The nanobody studied here covers a patch of a DUF4375 domain-containing protein from Campylobacter, where helices rich in aromatic and charged side chains lie beside a glycine-containing loop. All structures and binding outcomes below are computed predictions, and none has been measured experimentally.

Target sequence: MTDLKIEKNFLPWIYYWIKEASDIKQQKMHWLNEDNIDGGVSSYVELMCSLFDDLNFDDFVENTVSTLGFSDELINSLHDFRDELRNYIAEDDNDDEAIIKDPNWQIVVKKAQNVIVTWNKYKQVSKNNQNLQ

Starting nanobody sequence: QVQLQESGGGLVQPGGSLRLSCAASGDILGPPAVGWYRQAPGHQRELVAVKTGLSSTKYTESVKGRFTISRDNARKMVYLQMNSLKPEDTAVYYCNADVILDSDVTYEVKRYWGQGTQVTVSS

Folding the sequences together gives this model.
């Protein structure tokens, strides 16, 4: 396995976890089992470990993202989100309900939402350019 | 399209062991989120174990220390080793995978289930 192949294989999972960070309703379903129609199970700790330990998100943002042809807007949104997520301090990492209700967590959520909007826009533009060629 | 097929269920005496296997086929990207759920007659489906990345693992409290989820990405296999089985472990066990599909516009998450395998713990 090459480093580039590993990074491309992980890209959809980076998107997936940012999407979970962007969606309070999904967090309530998966972290708190509230109206859990899809049976998913997750938590704040799982999101943090998946991004930073499993997917090497710091390295992705600092090094990998510049090699993927992403727009400056998307790259900047990823940096903003990563910085906000890293700066967030949970009083109790295991108290998912308290984290969801924390106004400082809502700032992280809004940054994640901006990443998703920007990433979807980037994918749409990239598709249109392929069709023009 | 993803297909999941469980095997390894059966009848076992209390204190015994079983290893459930789940074979995955189809286009699976990266390290999918994989899990085992179970459903006893008259009960709702409950989580048994989930592995949501390369190293992250959760177990329901009643199986901690007795059950172990693992996976072999090269063979596209997920396992549940069940030790020290008790009658209350009797259920249909379902393999689950969350799979990300790359559409040209966005990424989509689809949740797949196997057909289930019966585990019966009885004298």
């Amino acid at each position: 396995m090459t480093d580039l192949k590993i990074e491309k294989n992980f890209l959809p999972w980076i998107y997936y976890w940012i999407k979970e960070a962007s969606d309070i309703k999904q967090q309530k379903m998966h972290w708190l089992n509230e109206d859990n129609i899809d049976g998913g199970v997750s938590s704040y700790v799982e999101l943090m470990c998946s991004l930073f330990d499993d997917l090497n998100f710091d390295d992705f943002v600092e090094n990998t993202v510049s090699t993927l042809g992403f727009s400056d807007e998307l790259i900047n949104s990823l940096h903003d989100f990563r910085d906000e997520l890293r700066n967030y301090i949970a009083e109790d990492d295991n108290d998912d309900e308290a984290i969801i209700k924390d106004p400082n967590w809502q700032i992280v959520v809004k940054k994640a939402q901006n990443v998703i909007v920007t990433w979807n826009k980037y994918k749409q533009v990239s598709k249109n350019n392929q069709n023009l060629q | 399209q993803v297909q999941l097929q469980e095997s390894g269920g059966g009848l076992v005496q209390p204190g015994g062991s079983l290893r459930l296997s789940c074979a995955a086929s189809g286009d699976i990207l990266g390290p999918p989120a994989v899990g085992w759920y179970r459903q006893a007659p008259g009960h709702q489906r409950e989580l048994v174990a989930v592995k949501t990345g390369l190293s992250s693992t959760k177990y329901t409290e009643s199986v901690k220390g007795r059950f172990t989820i693992s996976r072999d990405n090269a063979r596209k296999m997920v396992y549940l080793q069940m030790n020290s089985l008790k009658p209350e472990d009797t259920a249909v066990y379902y393999c689950n995978a969350d799979v990300i599909l790359d559409s040209d516009v966005t990424y989509e998450v689809k949740r797949y289930w196997g057909q289930g395998t019966q585990v019966t713990v009885s004298s």

Residues are numbered sequentially along each chain, without an antibody numbering scheme. Each mutant is built on and compared with the current lead, initially the starting nanobody.

## Mutant 1

The first swap is V to T at position 105, where the CDR3 valine only grazes target N120, K123 and Q124. Predicted binding is essentially unchanged, and the starting design remains the lead. Threonine still brushes N120 and K123, and so peripheral a site probably has little use for the added hydroxyl.

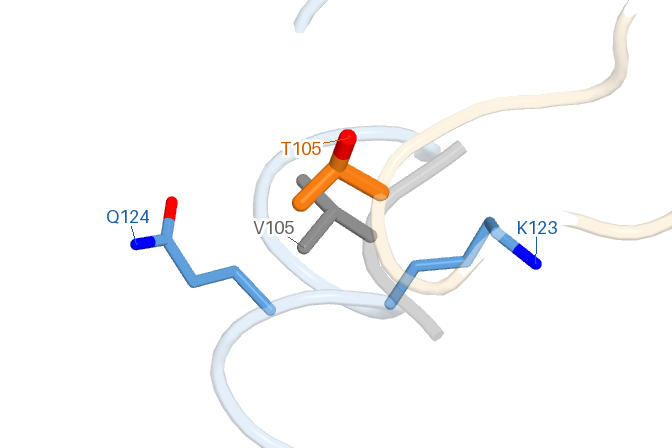
V to T at position 105 near target K123 and Q124, with the old side chain in gray, the new one in orange and target residues in blue. Throughout, dashed lines are the polar contacts of just the one model drawn; the discussion ignores those that don't recur across predictions.

## Mutant 2

D to S at position 104 replaces a CDR3 aspartate that forms a salt bridge with target K127. Computed binding holds steady, and the swap is not kept. Serine still rests against K127 without the charge pairing, suggesting that this bridge contributes little.

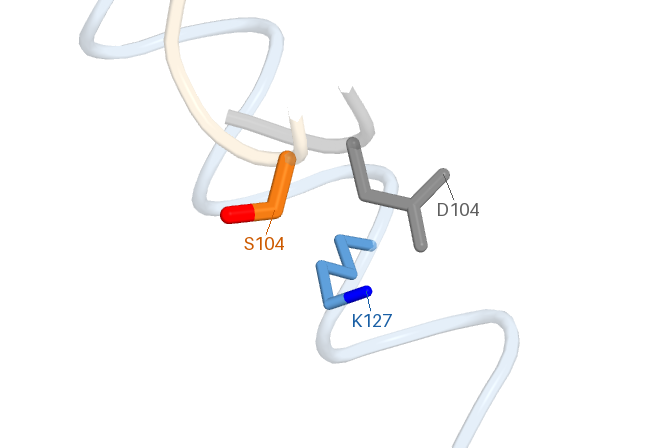
D to S at position 104, with target K127.

## Mutant 3

In CDR2, S to G at position 56 removes a hydroxyl that hydrogen-bonds to target E46. The mutant performs on a par with the current lead in silico and is set aside. Glycine hardly reaches E46, so this hydrogen bond appears dispensable.

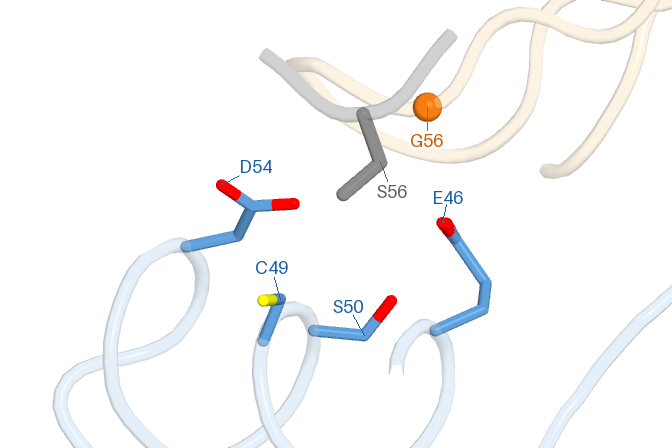
S to G at position 56, with target E46, C49, S50 and D54.

## Mutant 4

This mutant combines L to W at position 54 with Y to N at position 107. The CDR2 leucine touches target D54 and hydrogen-bonds to it through its backbone, while the CDR3 tyrosine lies against target P12, Y15, W119 and K123. Predicted binding is reduced, and neither swap is kept. The model cannot place the mutant reliably. Tryptophan may crowd its site, or asparagine may fail to replace the broad aromatic contact.

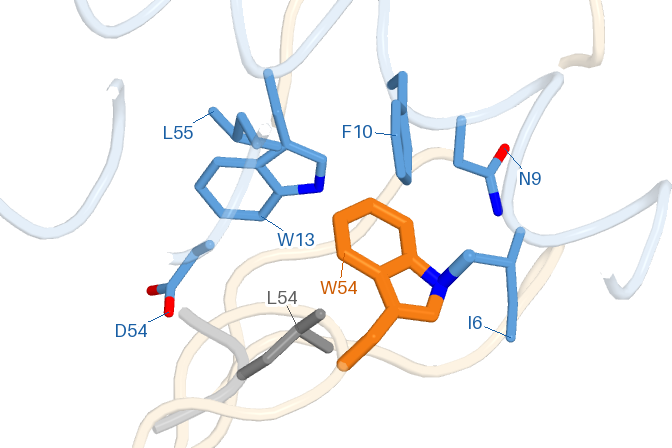
L to W at position 54, with target F10, W13, D54 and L55 among the residues shown.

## Mutant 5

S to F at position 55 accompanies I to L at position 100. The CDR2 serine hydrogen-bonds to target D54, and the CDR3 isoleucine sits against target P12 and W13. The pair underperforms in silico and is dropped. No dependable binding geometry emerges. Phenylalanine cannot supply the hydrogen bond and leucine branches differently from isoleucine, so either could be responsible.

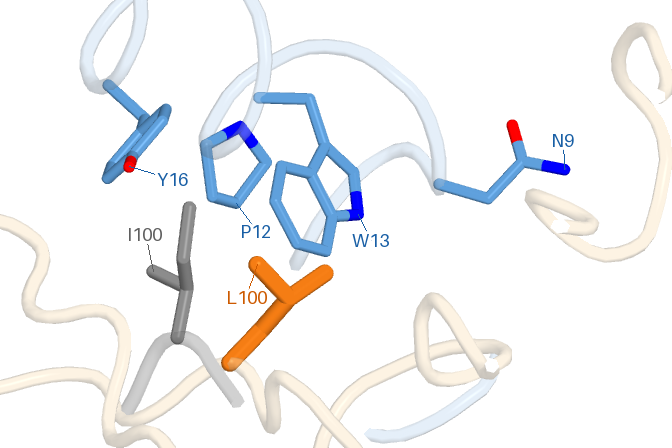
I to L at position 100, with target N9, P12, W13 and Y16.

## Mutant 6

T to I at position 52 alters a CDR2 threonine that touches and hydrogen-bonds to target E46. The result is a large predicted gain, and this mutant becomes the current lead. Isoleucine gives up the hydrogen bond but contacts target W17 and V41 as well as E46. Elsewhere, binder P32 and D98 engage target Y16, and binder L54 reaches target W13. A larger nonpolar side chain probably fills this partly hydrophobic site better and helps seat the surrounding loops.

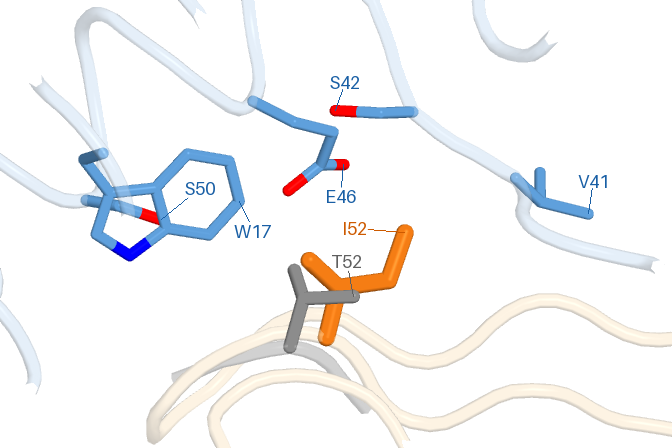
T to I at position 52, with target W17, V41, S42, E46 and S50.

## Mutant 7

The next swap is P to M at position 31, a CDR1 proline that now only skims target W13. Computed binding goes up sharply, and the swap is carried forward. Methionine makes equally scant contact with W13, while binder R111 trades a hydrogen bond to the backbone of target D38 for a salt bridge with that residue. These contacts do not readily explain so large an effect, though removing proline may let CDR1 relax.

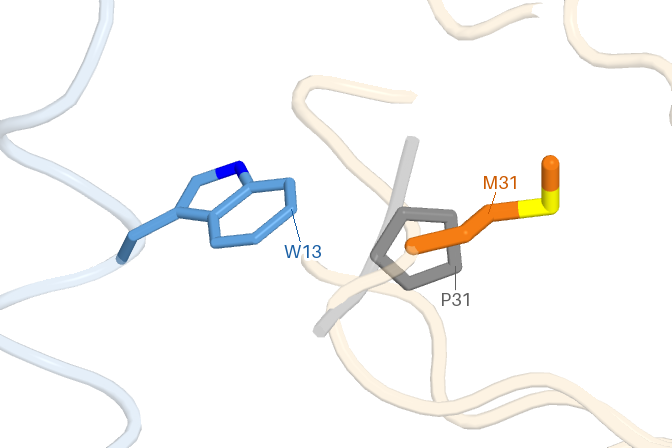
P to M at position 31, with target W13.

## Mutant 8

S to I at position 103 changes a CDR3 serine in marginal contact with target K123. Predicted binding stays about level, leaving the current lead in place. Isoleucine finds no consistent partner on the target, which probably leaves its added hydrophobic surface unused.

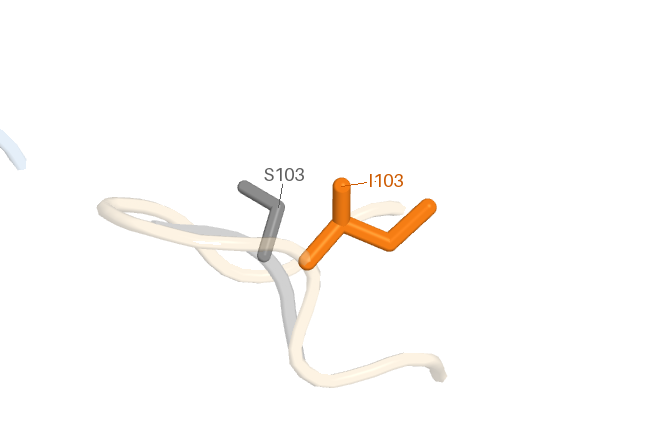
S to I at position 103, with no target residue close enough to be drawn.

## Mutant 9

Here G to A at position 53 is paired with V to L at position 109. The CDR2 glycine lightly touches target W13, W17, S50 and D54, and the CDR3 valine rests on target Y16. The mutant is predicted to bind more weakly and is discarded. Alanine keeps the same faint contacts and leucine additionally reaches target K19, but binder R111 and W113 lose contact with target G39. Extra bulk at either site may shift the nanobody away from the target loop.

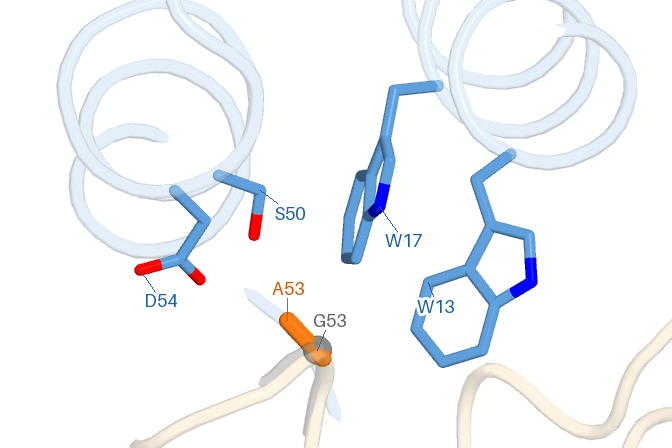
G to A at position 53, with target W13, W17, S50 and D54.

## Mutant 10

N to L at position 96 replaces a CDR3 asparagine that hydrogen-bonds to the backbone of target D38. Computed binding goes down, so asparagine stays. Leucine only brushes D38, and binder R111 and W113 also lose contacts along the target's D38 to G40 stretch. The exposed backbone there likely needs a polar partner.

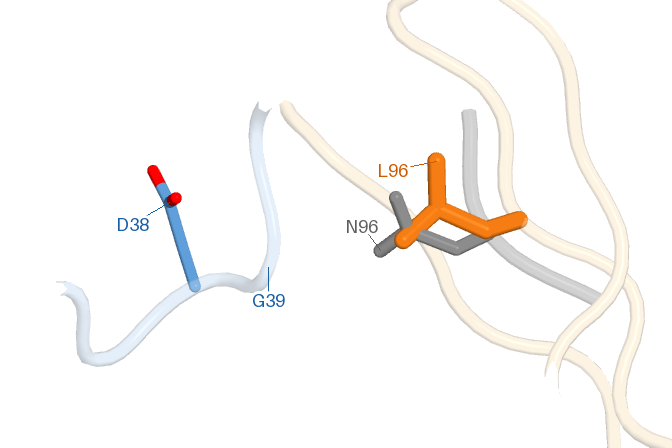
N to L at position 96, with target D38 and G39.

## Mutant 11

In CDR1, P to M at position 32 changes a proline nestled against target W13 and Y16. This brings a predicted loss, and the proline is retained. Methionine touches the same rings, but binder R111 loses its salt bridge to target D38 and its contact with G39. Proline's rigid ring may shape the loop and fit the aromatic surface better than a flexible chain does.

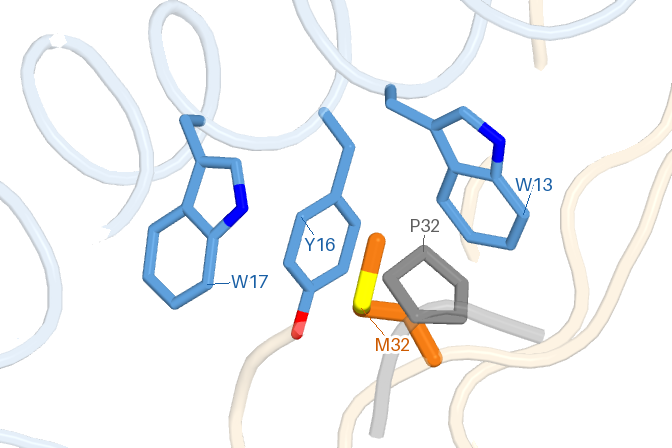
P to M at position 32, with target W13, Y16 and W17.

## Mutant 12

V to R at position 105 revisits the CDR3 valine, which now leans on target Q124. Predicted binding is much the same, and the current lead stands. Arginine only skirts target N120, K123 and Q124. Together with the earlier threonine, this suggests a tolerant position at the rim.

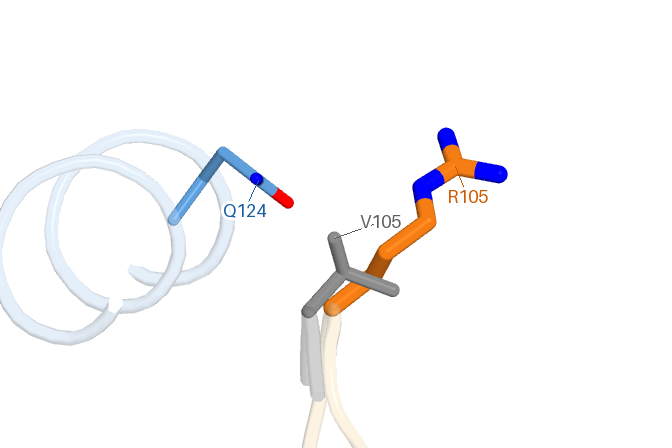
V to R at position 105, with target Q124.

## Mutant 13

V to A at position 34 comes with K to R at position 58. The CDR1 valine has no stable target contact, and the CDR2 lysine only just reaches target E46. Predicted binding is improved, and both swaps enter the current lead. Arginine lies against target V41, hydrogen-bonds to the backbone of S42 and forms a salt bridge with E46, although binder R111 loses its bridge to target D38. The guanidinium group's capacity for several interactions is a plausible cause, but an indirect effect of the alanine, which stays off the interface, cannot be excluded.

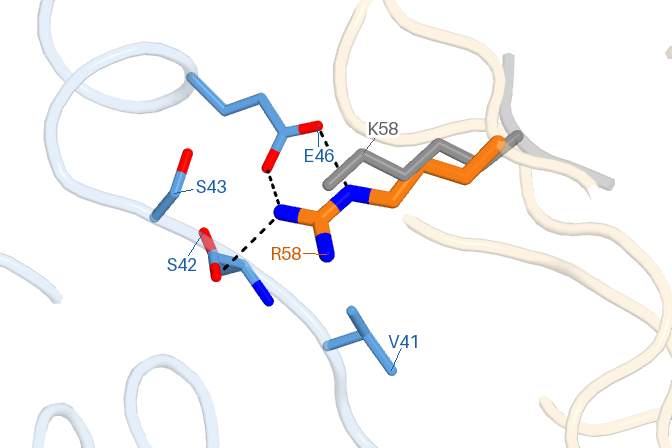
K to R at position 58, with target V41, S42, S43 and E46.

## Mutant 14

This mutant carries G to K at position 30 and G to W at position 53. Both glycines, in CDR1 and CDR2 respectively, graze target W13, and the latter also borders target W17 and S50. Computed binding falls steeply, and both glycines stay. Lysine now contacts target W13, and tryptophan contacts target W13 and L55, but binder I52, L54 and S56 lose their packing against target V41, W13 and E46, respectively. The tryptophan may wedge CDR2 out of place, although the lysine could share the blame.

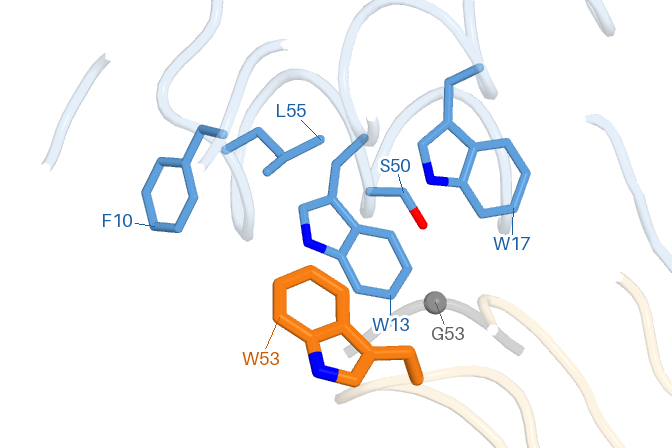
G to W at position 53, with target F10, W13, W17, S50 and L55.

## Mutant 15

R to H at position 111 shortens a CDR3 side chain lying along target D38 and G40. There is no appreciable predicted gain or loss, and the swap is left behind. Histidine keeps the D38 contact, and binder L47 and N96 pick up target V41 and G39, perhaps compensating for the shorter reach.

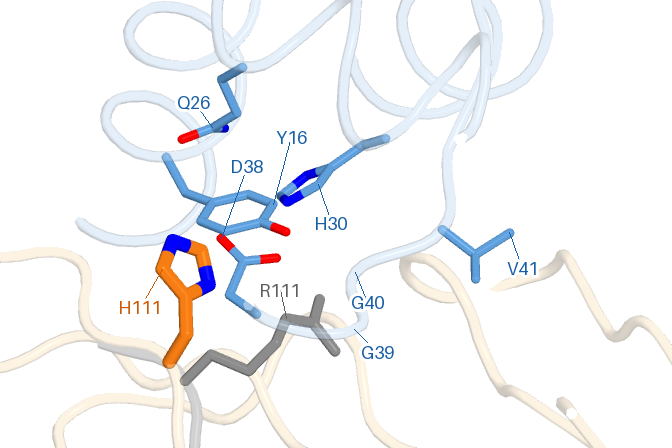
R to H at position 111, with target D38, G39, G40 and V41 among the residues shown.

## Mutant 16

L to K at position 29 alters a CDR1 leucine resting on target P12. The mutant matches the current lead in silico and is not adopted. Lysine preserves the contact, probably through the nonpolar part of its chain.

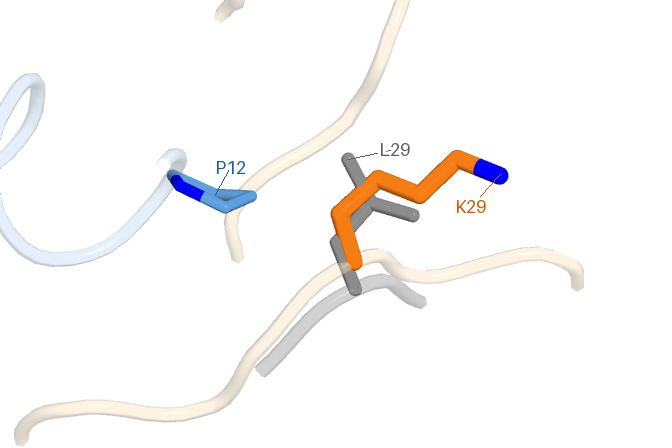
L to K at position 29, with target P12.

## Mutant 17

T to G at position 106 removes a CDR3 side chain that hydrogen-bonds to target Y15 and N120. Computed binding scarcely moves, and threonine is retained. Glycine keeps only faint contact with target Y15, N120 and K123, so these hydrogen bonds seem to offer little over bonding to water.

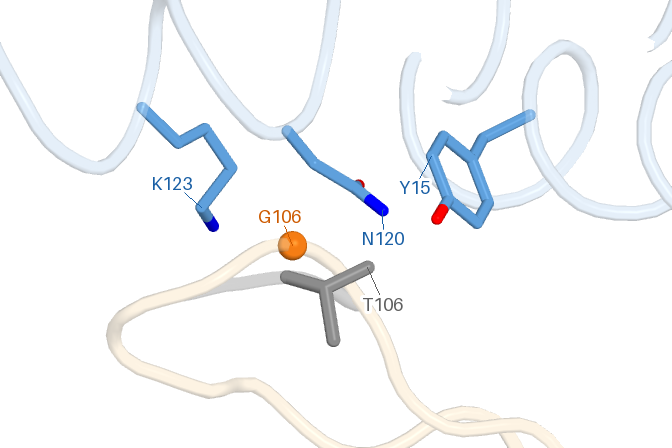
T to G at position 106, with target Y15, N120 and K123.

## Mutant 18

R to I at position 58 is combined with Y to R at position 107. The CDR2 arginine engages target V41, S42 and E46, and the CDR3 tyrosine covers target P12, Y15 and W119. The mutant is predicted to bind far more weakly and is rejected. Its position on the target is too uncertain to assign contacts. Isoleucine cannot reproduce the polar network, and arginine may suit the aromatic patch poorly, especially near target K123, but the effects cannot be separated.

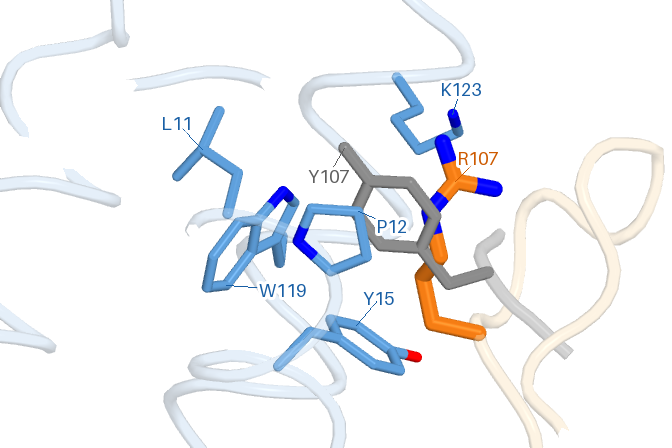
Y to R at position 107, with the mutant laid onto the earlier design's pose beside target L11, P12, Y15, W119 and K123.

## The final design

The best design overall is mutant 13, which carries P to M at position 31, V to A at position 34, T to I at position 52 and K to R at position 58. It is predicted to bind far more tightly than the starting nanobody, with a confidently modelled interface.

Final nanobody sequence: QVQLQESGGGLVQPGGSLRLSCAASGDILGMPAAGWYRQAPGHQRELVAVKIGLSSTRYTESVKGRFTISRDNARKMVYLQMNSLKPEDTAVYYCNADVILDSDVTYEVKRYWGQGTQVTVSS

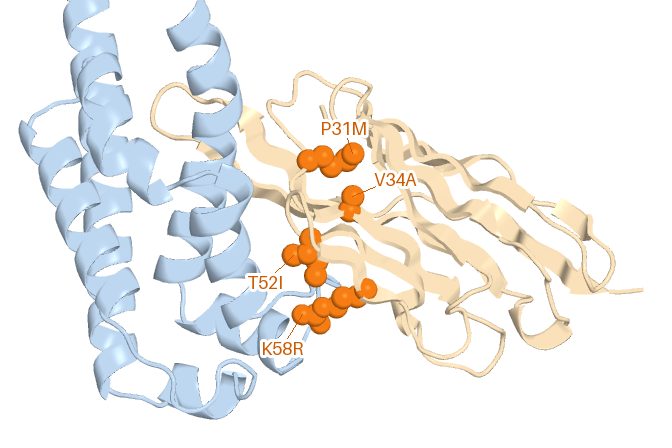
The final complex, with the target in pale blue, the binder in pale orange and side chains that differ from the start as orange spheres.

The predictions favor close nonpolar packing on the target's aromatic surface: isoleucine at binder position 52 against target W17 and V41, and proline at 32 against target W13 and Y16. They also favor methionine over proline at 31, for unclear reasons. Binder L54, I100 and Y107 extend the packing and seem worth keeping, although each is changed only alongside another swap.

Around the target's loop, the predictions favor polar partners: asparagine at binder position 96 for the backbone of target D38, and probably arginine at 58 for target S42 and E46. By contrast, binder positions 29, 56, 103 to 106 and 111 tolerate the swaps tried without predicted benefit. The changes to avoid are a nonpolar residue at 96, loss of the proline at 32 and, on the less direct evidence of paired swaps, added bulk at 53 or loss of the aromatic ring at 107.